The target is a YdhG-like domain-containing protein from Emticicia.

Target sequence: MMEKNIAVKDIDSYLSFVPEKERIALEELRQQILDLVPDAEEVISYMIPTFKYKGALVGFGYYKTHLSFYFMSSGLRGHFGQDLVGYKHEGSTIHFTADNPLPAEVIRKIVLARIMENEEKAAKKLRVKQAKVIKNKE

Starting minibinder sequence: QSEQEKEVMKQLPKMIENMQKSAEKEKKAAQGEEVEDDDDEDVADFGLAGFKDLFQAFEGYPPQFAQMMQQGINQYEQILQ

Structure prediction before any mutation:
Amino acid sequence: MMEKNIAVKDIDSYLSFVPEKERIALEELRQQILDLVPDAEEVISYMIPTFKYKGALVGFGYYKTHLSFYFMSSGLRGHFGQDLVGYKHEGSTIHFTADNPLPAEVIRKIVLARIMENEEKAAKKLRVKQAKVIKNKE
Amino acid sequence: QSEQEKEVMKQLPKMIENMQKSAEKEKKAAQGEEVEDDDDEDVADFGLAGFKDLFQAFEGYPPQFAQMMQQGINQYEQILQ
């Protein structure tokens, strides 16, 4: 039995505990994410690989019966249904396997949508902060 | 291992709090209510399936960790009723 339940410090350590077939699939997913978001911070959060770009962006995990891709957004629930025909999904969680990986086109669509959400949230925070500064000067 | 367990122990209450927040957002969305942005940037909306995935991470840990996660999942389901 693999000891995947050990808390790990980084994504490289996490992947080292994943069997080769699944590890290769997750390394490909990792690279696809980094190609789209070169500035993403890679962390372990919720005990899984997580990518941050102006907040939590996406993540993935290895489990007994499947791999998961997490797009971490309530606002995008249901937006990708046609793209995910053939994949079990609920909320912001998508299950896949090494033998049935997510198409690169689907990964791109999801990651770009999440970048836009995080950028819009950051821009909104800046507008609110600027509005408070203007009021304090009055 | 005990250092690793201490790190998980620190994260677990936050994970459970995030479950409750995620369930409340899902309930509001299902009722047609507007879901406001949360200033906590680390609150991830996994949904029930995602939190059940995360539950598996505790199979090698002391049983109280899995029990706490299961209780959080049960509360999630109850909020959605």
């Amino acid at each position: 039995m693999m000891e995947k339940n050990i808390a790990v410090k980084d994504i490289d350590s996490y992947l080292s505990f994943v069997p080769e077939k699944e590890r290769i699939a997750l390394e490909e997913l990792r690279q696809q994410i980094l190609d789209l978001v070169p500035d993403a911070e890679e962390v372990i959060s919720y005990m899984i690989p997580t990518f941050k770009y102006k907040g939590a962006l996406v993540g993935f995990g290895y489990y007994k019966t499947h791999l998961s891709f997490y797009f971490m957004s309530s606002g995008l629930r249901g937006h990708f249904g046609q793209d995910l025909v053939g994949y079990k999904h609920e909320g912001s969680t998508i299950h896949f396997t090494a033998d049935n990986p997510l198409p690169a086109e689907v990964i791109r669509k999801i990651v770009l949508a999440r970048i836009m959400e995080n950028e819009e949230k950051a821009a909104k925070k800046l507008r609110v902060k600027q509005a408070k500064v203007i009021k304090n000067k009055e | 291992q005990s250092e690793q367990e201490k790190e998980v122990m620190k994260q677990l209450p936050k994970m459970i709090e995030n479950m409750q927040k995620s369930a409340e957002k899902e309930k509001k969305a299902a009722q047609g209510e507007e879901v406001e942005d949360d200033d906590d940037e680390d609150v991830a909306d996994f949904g029930l399936a995602g939190f059940k995935d995360l539950f598996q991470a505790f199979e090698g840990y002391p049983p109280q960790f899995a029990q706490m996660m299961q209780q959080g999942i049960n509360q999630y389901e109850q909020i959605l009723q």

None of these binders was made or tested, so all structures and binding effects are computed predictions.

The first mutant combined Glu26Ser, Leu48Phe and Tyr61Asp and was predicted to be deleterious. Binder Glu26 had formed a salt bridge with target Arg77, which a short, neutral serine could not maintain. Binder Tyr61 had packed against target Asn5 and hydrogen-bonded to its backbone, whereas aspartate only brushed nearby residues. Position 48 remained peripheral, so those two losses were the likelier causes. The starting design was kept.

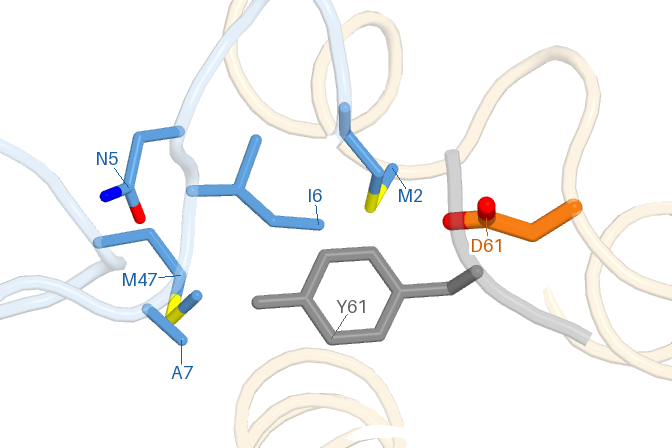
Tyr61Asp near target Asn5, Ile6 and Met47, with the old side chain gray, the new one orange and target residues blue. Each close-up shows one of several predicted models, with close polar atoms joined by dashes; only those that persist from model to model count as bonds in the text.

Asn18Asp, Ala44Val and Phe55Leu together were predicted to be beneficial. The binder's Asp18 retained asparagine's hydrogen bond to target Tyr46. Valine at 44 lay against target Tyr46 and Met72 as alanine had, though without its backbone hydrogen bond, and the larger nonpolar group may have filled that space better. Position 55 had no lasting contact either way, and binder Gly60 gained a backbone hydrogen bond to target Asn5. This mutant became the best design so far.

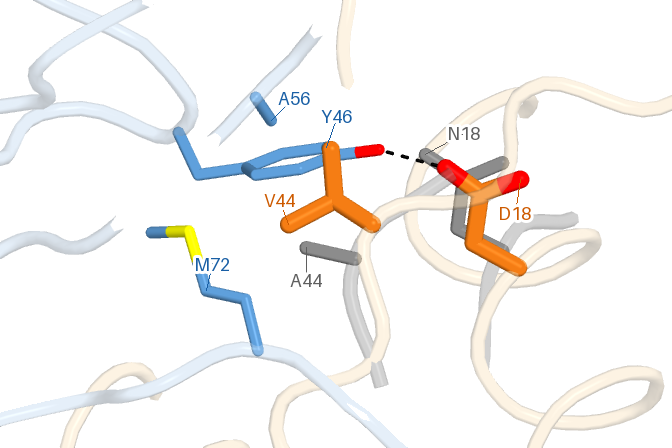
Ala44Val and Asn18Asp with target Tyr46, Ala56 and Met72.

A mutant carrying Asp53Gly, Leu54Lys and Ala57Glu was predicted to be severely damaging and was discarded. Binder Asp53 had hydrogen-bonded to His66, Ser68, Tyr70 and His95 on the target's strands, and glycine had no side chain to offer them. Lysine at 54 traded leucine's packing on target Ile48 for a hydrogen bond to the Tyr46 backbone, while glutamate at 57 lay against target Tyr63. The binder shifted, plausibly because it had lost a polar anchor and gained charges beside nonpolar surface.

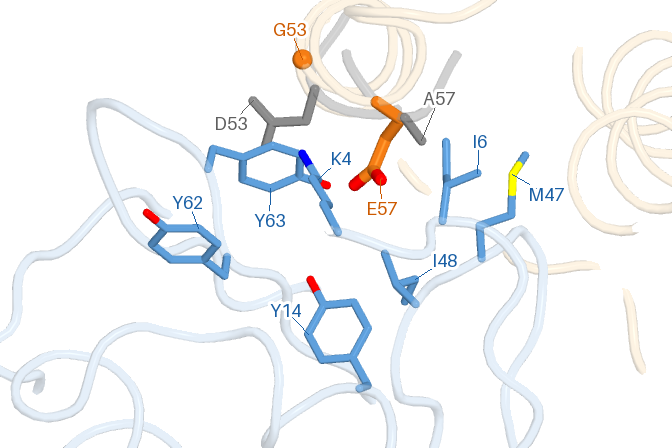
Asp53Gly and Ala57Glu with target Met47, Ile48 and Tyr63.

The combination of Met15Lys, Asp38Glu and Leu54Tyr was also predicted to be deleterious. Lysine at 15 still rested on target Tyr46 but brought a charge to that aromatic surface, and position 38 stayed out of contact. The bulkier tyrosine at 54 met target Tyr46 and Met47 instead of Ile48, suggesting a poorer fit than leucine's. The mutations were dropped.

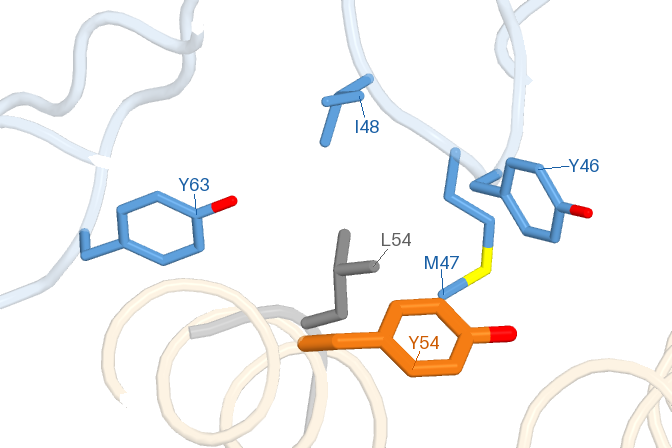
Leu54Tyr among target Tyr46, Met47, Ile48 and Tyr63.

Next came Gln4Ile, Gly50Asp and Phe58Tyr, a set predicted to be highly advantageous. Binder Gly50, in the second helix, had reached target Thr93 only through its backbone. Aspartate hydrogen-bonded to the Thr93 side chain and the backbone of both Ser92 and Thr93, a good match for a carboxylate, which accepts bonds from hydroxyls and amides. Ile4 kept glutamine's packing on target Ile6 without its hydrogen bonds, and Tyr58 stayed on target Met47. Binder Asp45 also gained a backbone pairing with target Ser73, while binder Phe46 lost its backbone bonds. Asp50 seemed the likeliest contributor, though it was not tested alone. All three were carried forward in the new best design so far.

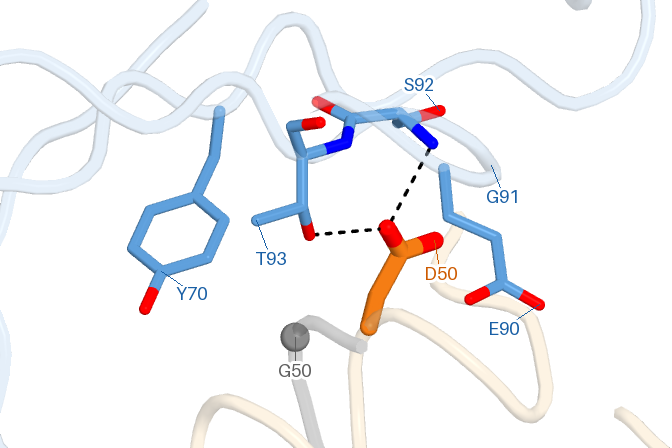
Gly50Asp beside target Glu90, Ser92 and Thr93.

Introducing Asp50Leu, Phe51Asn and Glu59Gln was predicted to be strongly deleterious. Leucine at 50 could not hydrogen-bond to target Ser92 and Thr93 as aspartate had, and lay against Tyr70 instead. Asparagine at 51 gave up phenylalanine's contact with target Tyr46, while position 59 had been marginal already. The binder moved, probably from losing polar and aromatic support together, and the mutant was set aside.

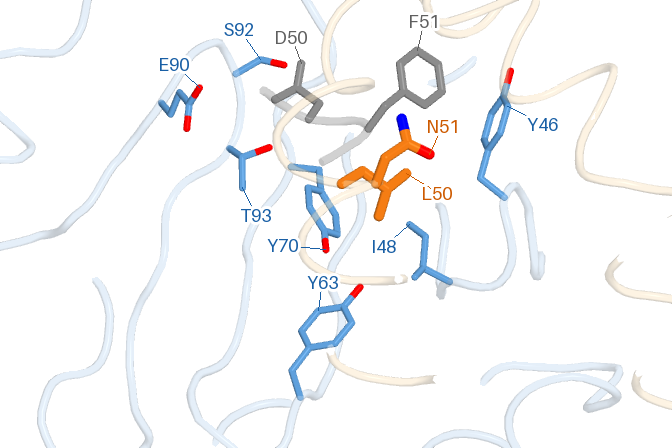
Asp50Leu and Phe51Asn with target Tyr46, Tyr70, Ser92 and Thr93.

Glu5Asn, Ala49His and Asp53His were predicted to be damaging as a group, and were not kept. Position 5 was away from the target, and histidine at 49 added a hydrogen bond to target Glu90. Histidine at 53 packed widely and still bonded to target His66, Tyr70 and His95, but no longer to Ser68. Extensive contact did not mean a better design, perhaps because a small, charged acceptor suited this polar cluster better than a ring.

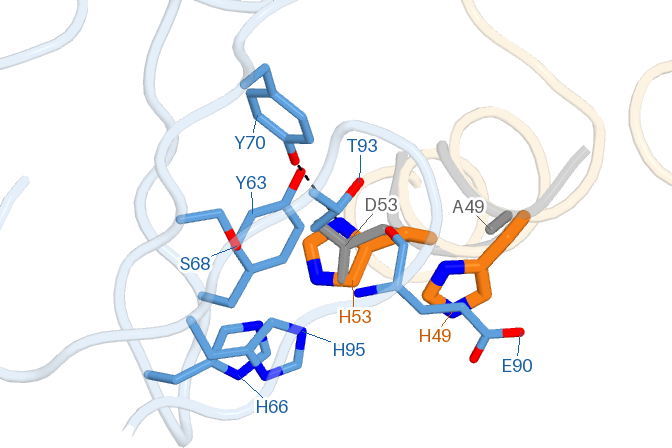
Asp53His and Ala49His with target His66, Ser68, Tyr70, Glu90 and His95.

With Glu26Gln, Phe51Tyr and Tyr61Phe, the predicted effect was neutral. Position 26 only skimmed target Arg77 before and after, and the ring at 51 stayed on target Tyr46. Phenylalanine at 61 lost tyrosine's hydrogen bond to the target's Lys4 backbone but kept its packing on Met47, suggesting that the ring mattered more than the hydroxyl. The best design so far was unchanged.

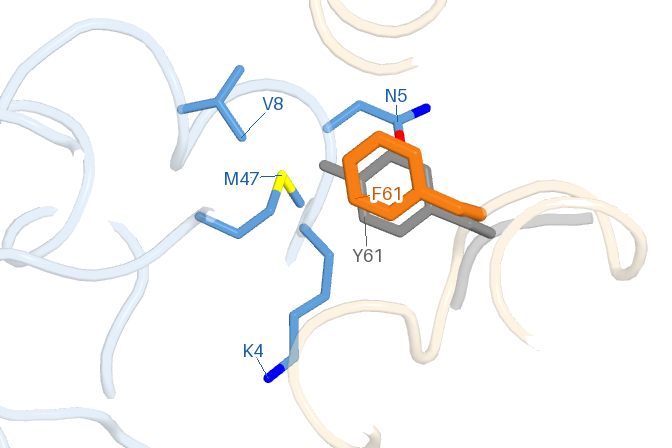
Tyr61Phe near target Lys4, Asn5 and Met47.

The mutations Glu26Asp, Asp45Glu and Asp53Pro were jointly predicted to be deleterious and went no further. Aspartate at 26 formed a salt bridge with target Arg77. Glutamate at 45, in the binder's loop, kept the hydrogen bonds to target Ser73 and Ser74 but lost packing on Met72. Proline erased the whole network at 53 and may also have strained the helix, which probably outweighed the salt bridge.

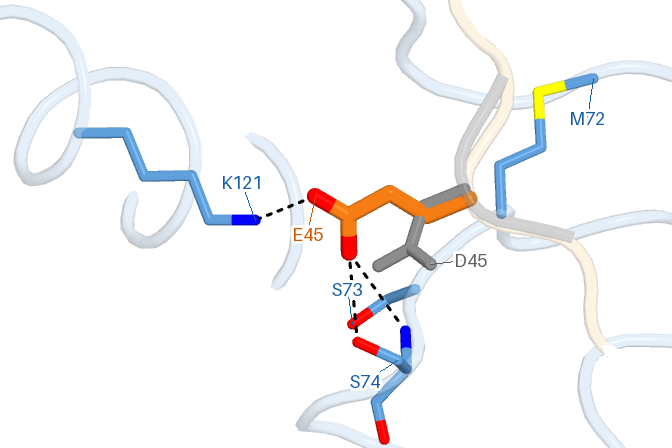
Asp45Glu beside target Met72, Ser73 and Ser74.

For Met15Trp, Asp45His and Gly60Thr, the outcome was predicted to be very damaging, so none was retained. Tryptophan at 15 extended its contact from target Tyr46 to Met47, and threonine at 60 made no stable contact. Histidine at 45 still lay along the target's Met72 to Ser74 but made none of aspartate's hydrogen bonds. Binder Asp50 also lost part of its hold on target Ser92, suggesting that the disturbance had spread.

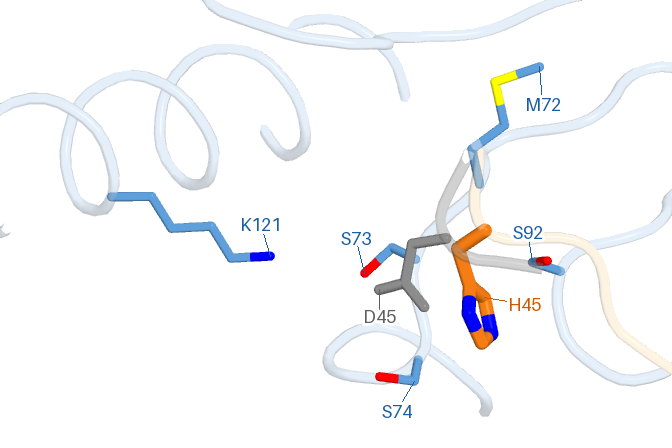
Asp45His with target Met72, Ser73, Ser74 and Ser92.

Another mutant, bearing Glu41Asp, Asp45Ser and Ala49Gln, was predicted to be deleterious and was rejected. Aspartate at 41 gained a salt bridge to target Lys125 and a backbone bond to Ala56, and glutamine at 49 stayed against target Glu90. Serine at 45, however, only grazed the residues that aspartate had held. The new bonds apparently could not compensate.

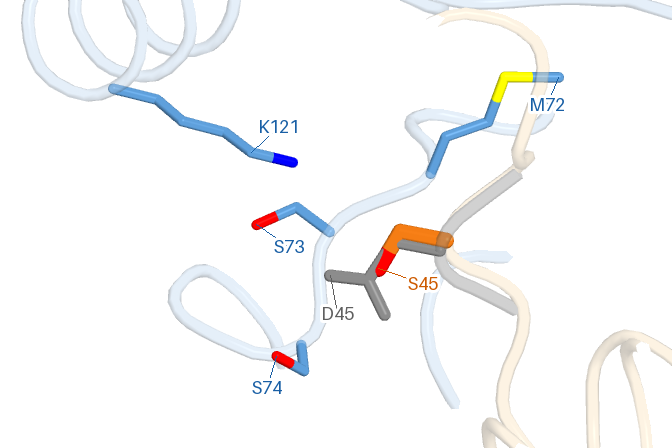
Asp45Ser near target Met72, Ser73 and Ser74.

Combining Glu5Arg, Leu54Met and Gln56Thr was predicted to be damaging. Position 5 again made no contact, and threonine at 56 lost glutamine's packing on target Tyr63. Methionine at 54 touched target Tyr46 but not Ile48, whereas leucine had spanned both, hinting that branched shape mattered as well as hydrophobicity. The best design so far stood.

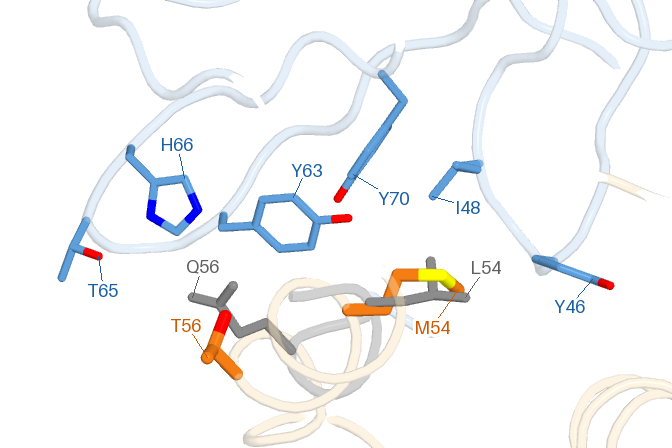
Leu54Met and Gln56Thr with target Tyr46, Ile48, Tyr63 and His66.

Asp39Tyr, Phe51Tyr and Glu59Ser were predicted to be tolerated, but without a gain were not adopted. Aspartate at 39 had scarcely reached the target, whereas tyrosine lay against its Lys121, Ala122 and Lys125 and hydrogen-bonded to its Lys54 backbone. The ring at 51 again stayed on target Tyr46, and serine at 59 gave up only fleeting contacts. The structure did not explain why the added packing brought no benefit.

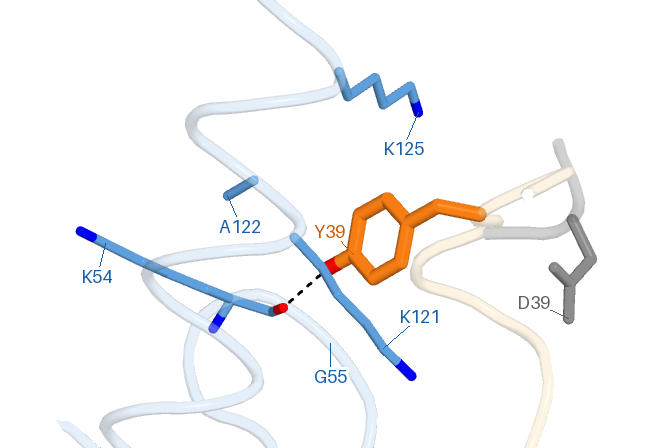
Asp39Tyr near target Lys54, Lys121, Ala122 and Lys125, with the old binder laid onto the new pose.

The set Phe51Met, Ala57Gly and Tyr61Met was predicted to be deleterious and was left behind. Methionine at 51 lost contact with target Tyr46. Glycine at 57 lacked the methyl group that had rested on target Met47, and may have loosened the helix. Methionine at 61 kept Met47 but released target Lys4. Each mutation thinned the packing, so the cost may have been shared.

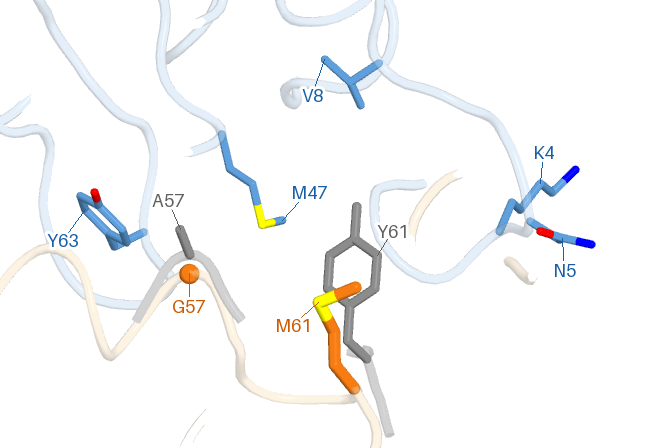
Tyr61Met and Ala57Gly with target Lys4, Met47 and Tyr63.

When Ala49His, Asp50Ser and Asp53Gln were introduced, the effect was predicted to be severely damaging, and the mutant was abandoned. No reliable binding arrangement emerged, so new contacts could not be read. Removing both carboxylates that had bonded to the target's Ser92, Thr93 and the cluster around Tyr70 was a plausible cause, even though both replacements were polar.

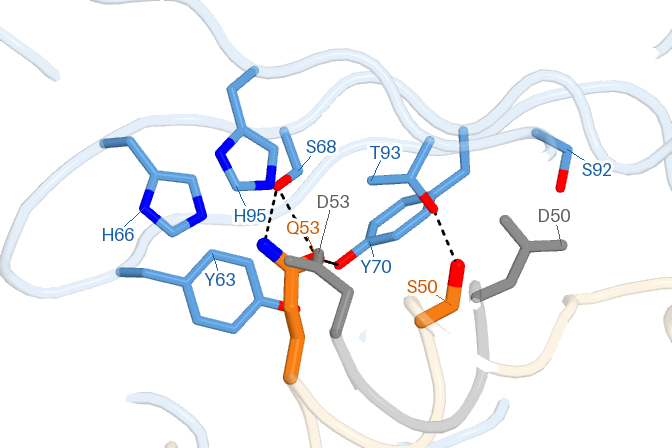
Asp53Gln and Asp50Ser with target His66, Tyr70, Ser92, Thr93 and His95.

A mutant with Ile4Thr, Met15Trp and Asp37Trp was predicted to be neutral and was not carried forward. Position 4 exchanged target Ile6 for Ala7, and position 37 stayed at the fringe. Tryptophan at 15 again covered target Tyr46 and Met47. Its acceptance here suggested that the earlier damage in its company had come mainly from Asp45His or Gly60Thr.

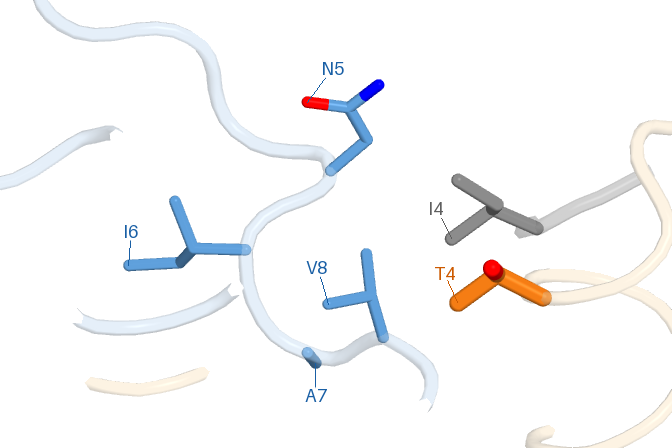
Ile4Thr beside target Asn5, Ile6, Ala7 and Val8.

Gln1Pro, Asp18Asn and Gln56Gly were likewise predicted to be tolerated, leaving the best design so far in place. Position 1 was clear of the target, and asparagine at 18 bonded to target Tyr46 just as aspartate had. Glycine at 56 gave up most contact with target Tyr63, so that packing appeared dispensable, pointing to Leu54Met as the likelier liability alongside Gln56Thr.

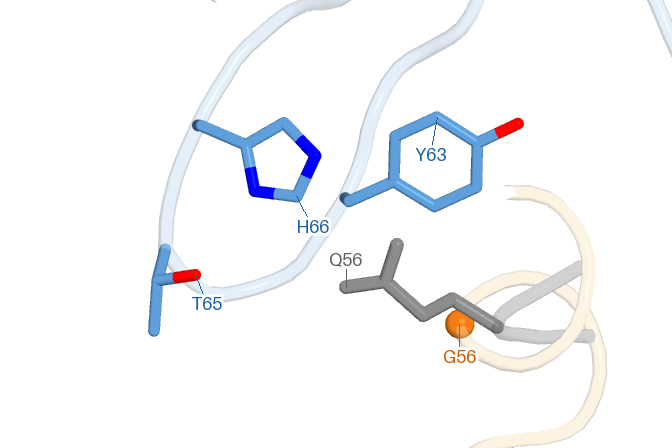
Gln56Gly near target Tyr63, Thr65 and His66.

Met15Phe, Phe46Gln and Tyr61Trp together were predicted to be strongly deleterious, and no dependable complex could be modelled. Binder Phe46 had nestled among target Tyr46, Tyr70 and Met72, where a polar glutamine would be a poor substitute. This was a plausible cause, although the larger rings at 15 and 61 could have contributed.

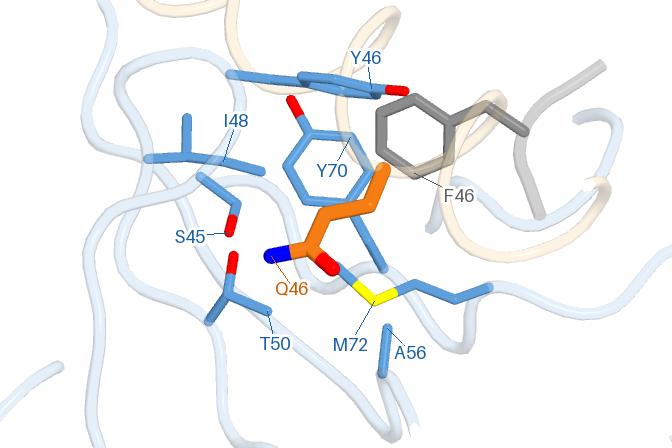
Phe46Gln with target Tyr46, Tyr70 and Met72, the mutant laid onto the earlier design's pose.

The best design overall carried Gln4Ile, Asn18Asp, Ala44Val, Gly50Asp, Phe55Leu and Phe58Tyr. It was predicted to bind far better than the starting design, with a confidently modelled interface.

Final sequence: QSEIEKEVMKQLPKMIEDMQKSAEKEKKAAQGEEVEDDDDEDVVDFGLADFKDLLQAYEGYPPQFAQMMQQGINQYEQILQ

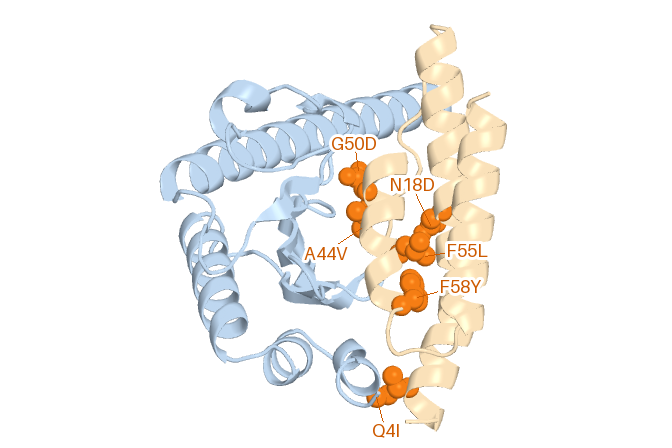
The final complex, with the target pale blue, the binder pale orange and side chains that differ from the start as orange spheres.

Although mutations were only assessed in groups, the predictions favored three binder aspartates: Asp45 against target Ser73 and Ser74, Asp50 against Ser92 and Thr93, and Asp53 among His66, Ser68, Tyr70 and His95. Every mutant that replaced one of them fared worse, even with another polar or acidic residue.

They also favored nonpolar cover for the target's Tyr46, Met47, Ile48 and Met72. On the binder, that meant Val44, Phe46, phenylalanine or tyrosine at 51 and 61, Leu54, Ala57, Tyr58, and methionine or tryptophan at 15, with aspartate or asparagine at 18 bonding to target Tyr46. Binder positions 4, 26, 37, 39, 56 and 59 appeared more forgiving. The predictions argued against placing charges on the nonpolar patch, removing its aromatic partners, or giving up a central aspartate while adding contacts at the edge.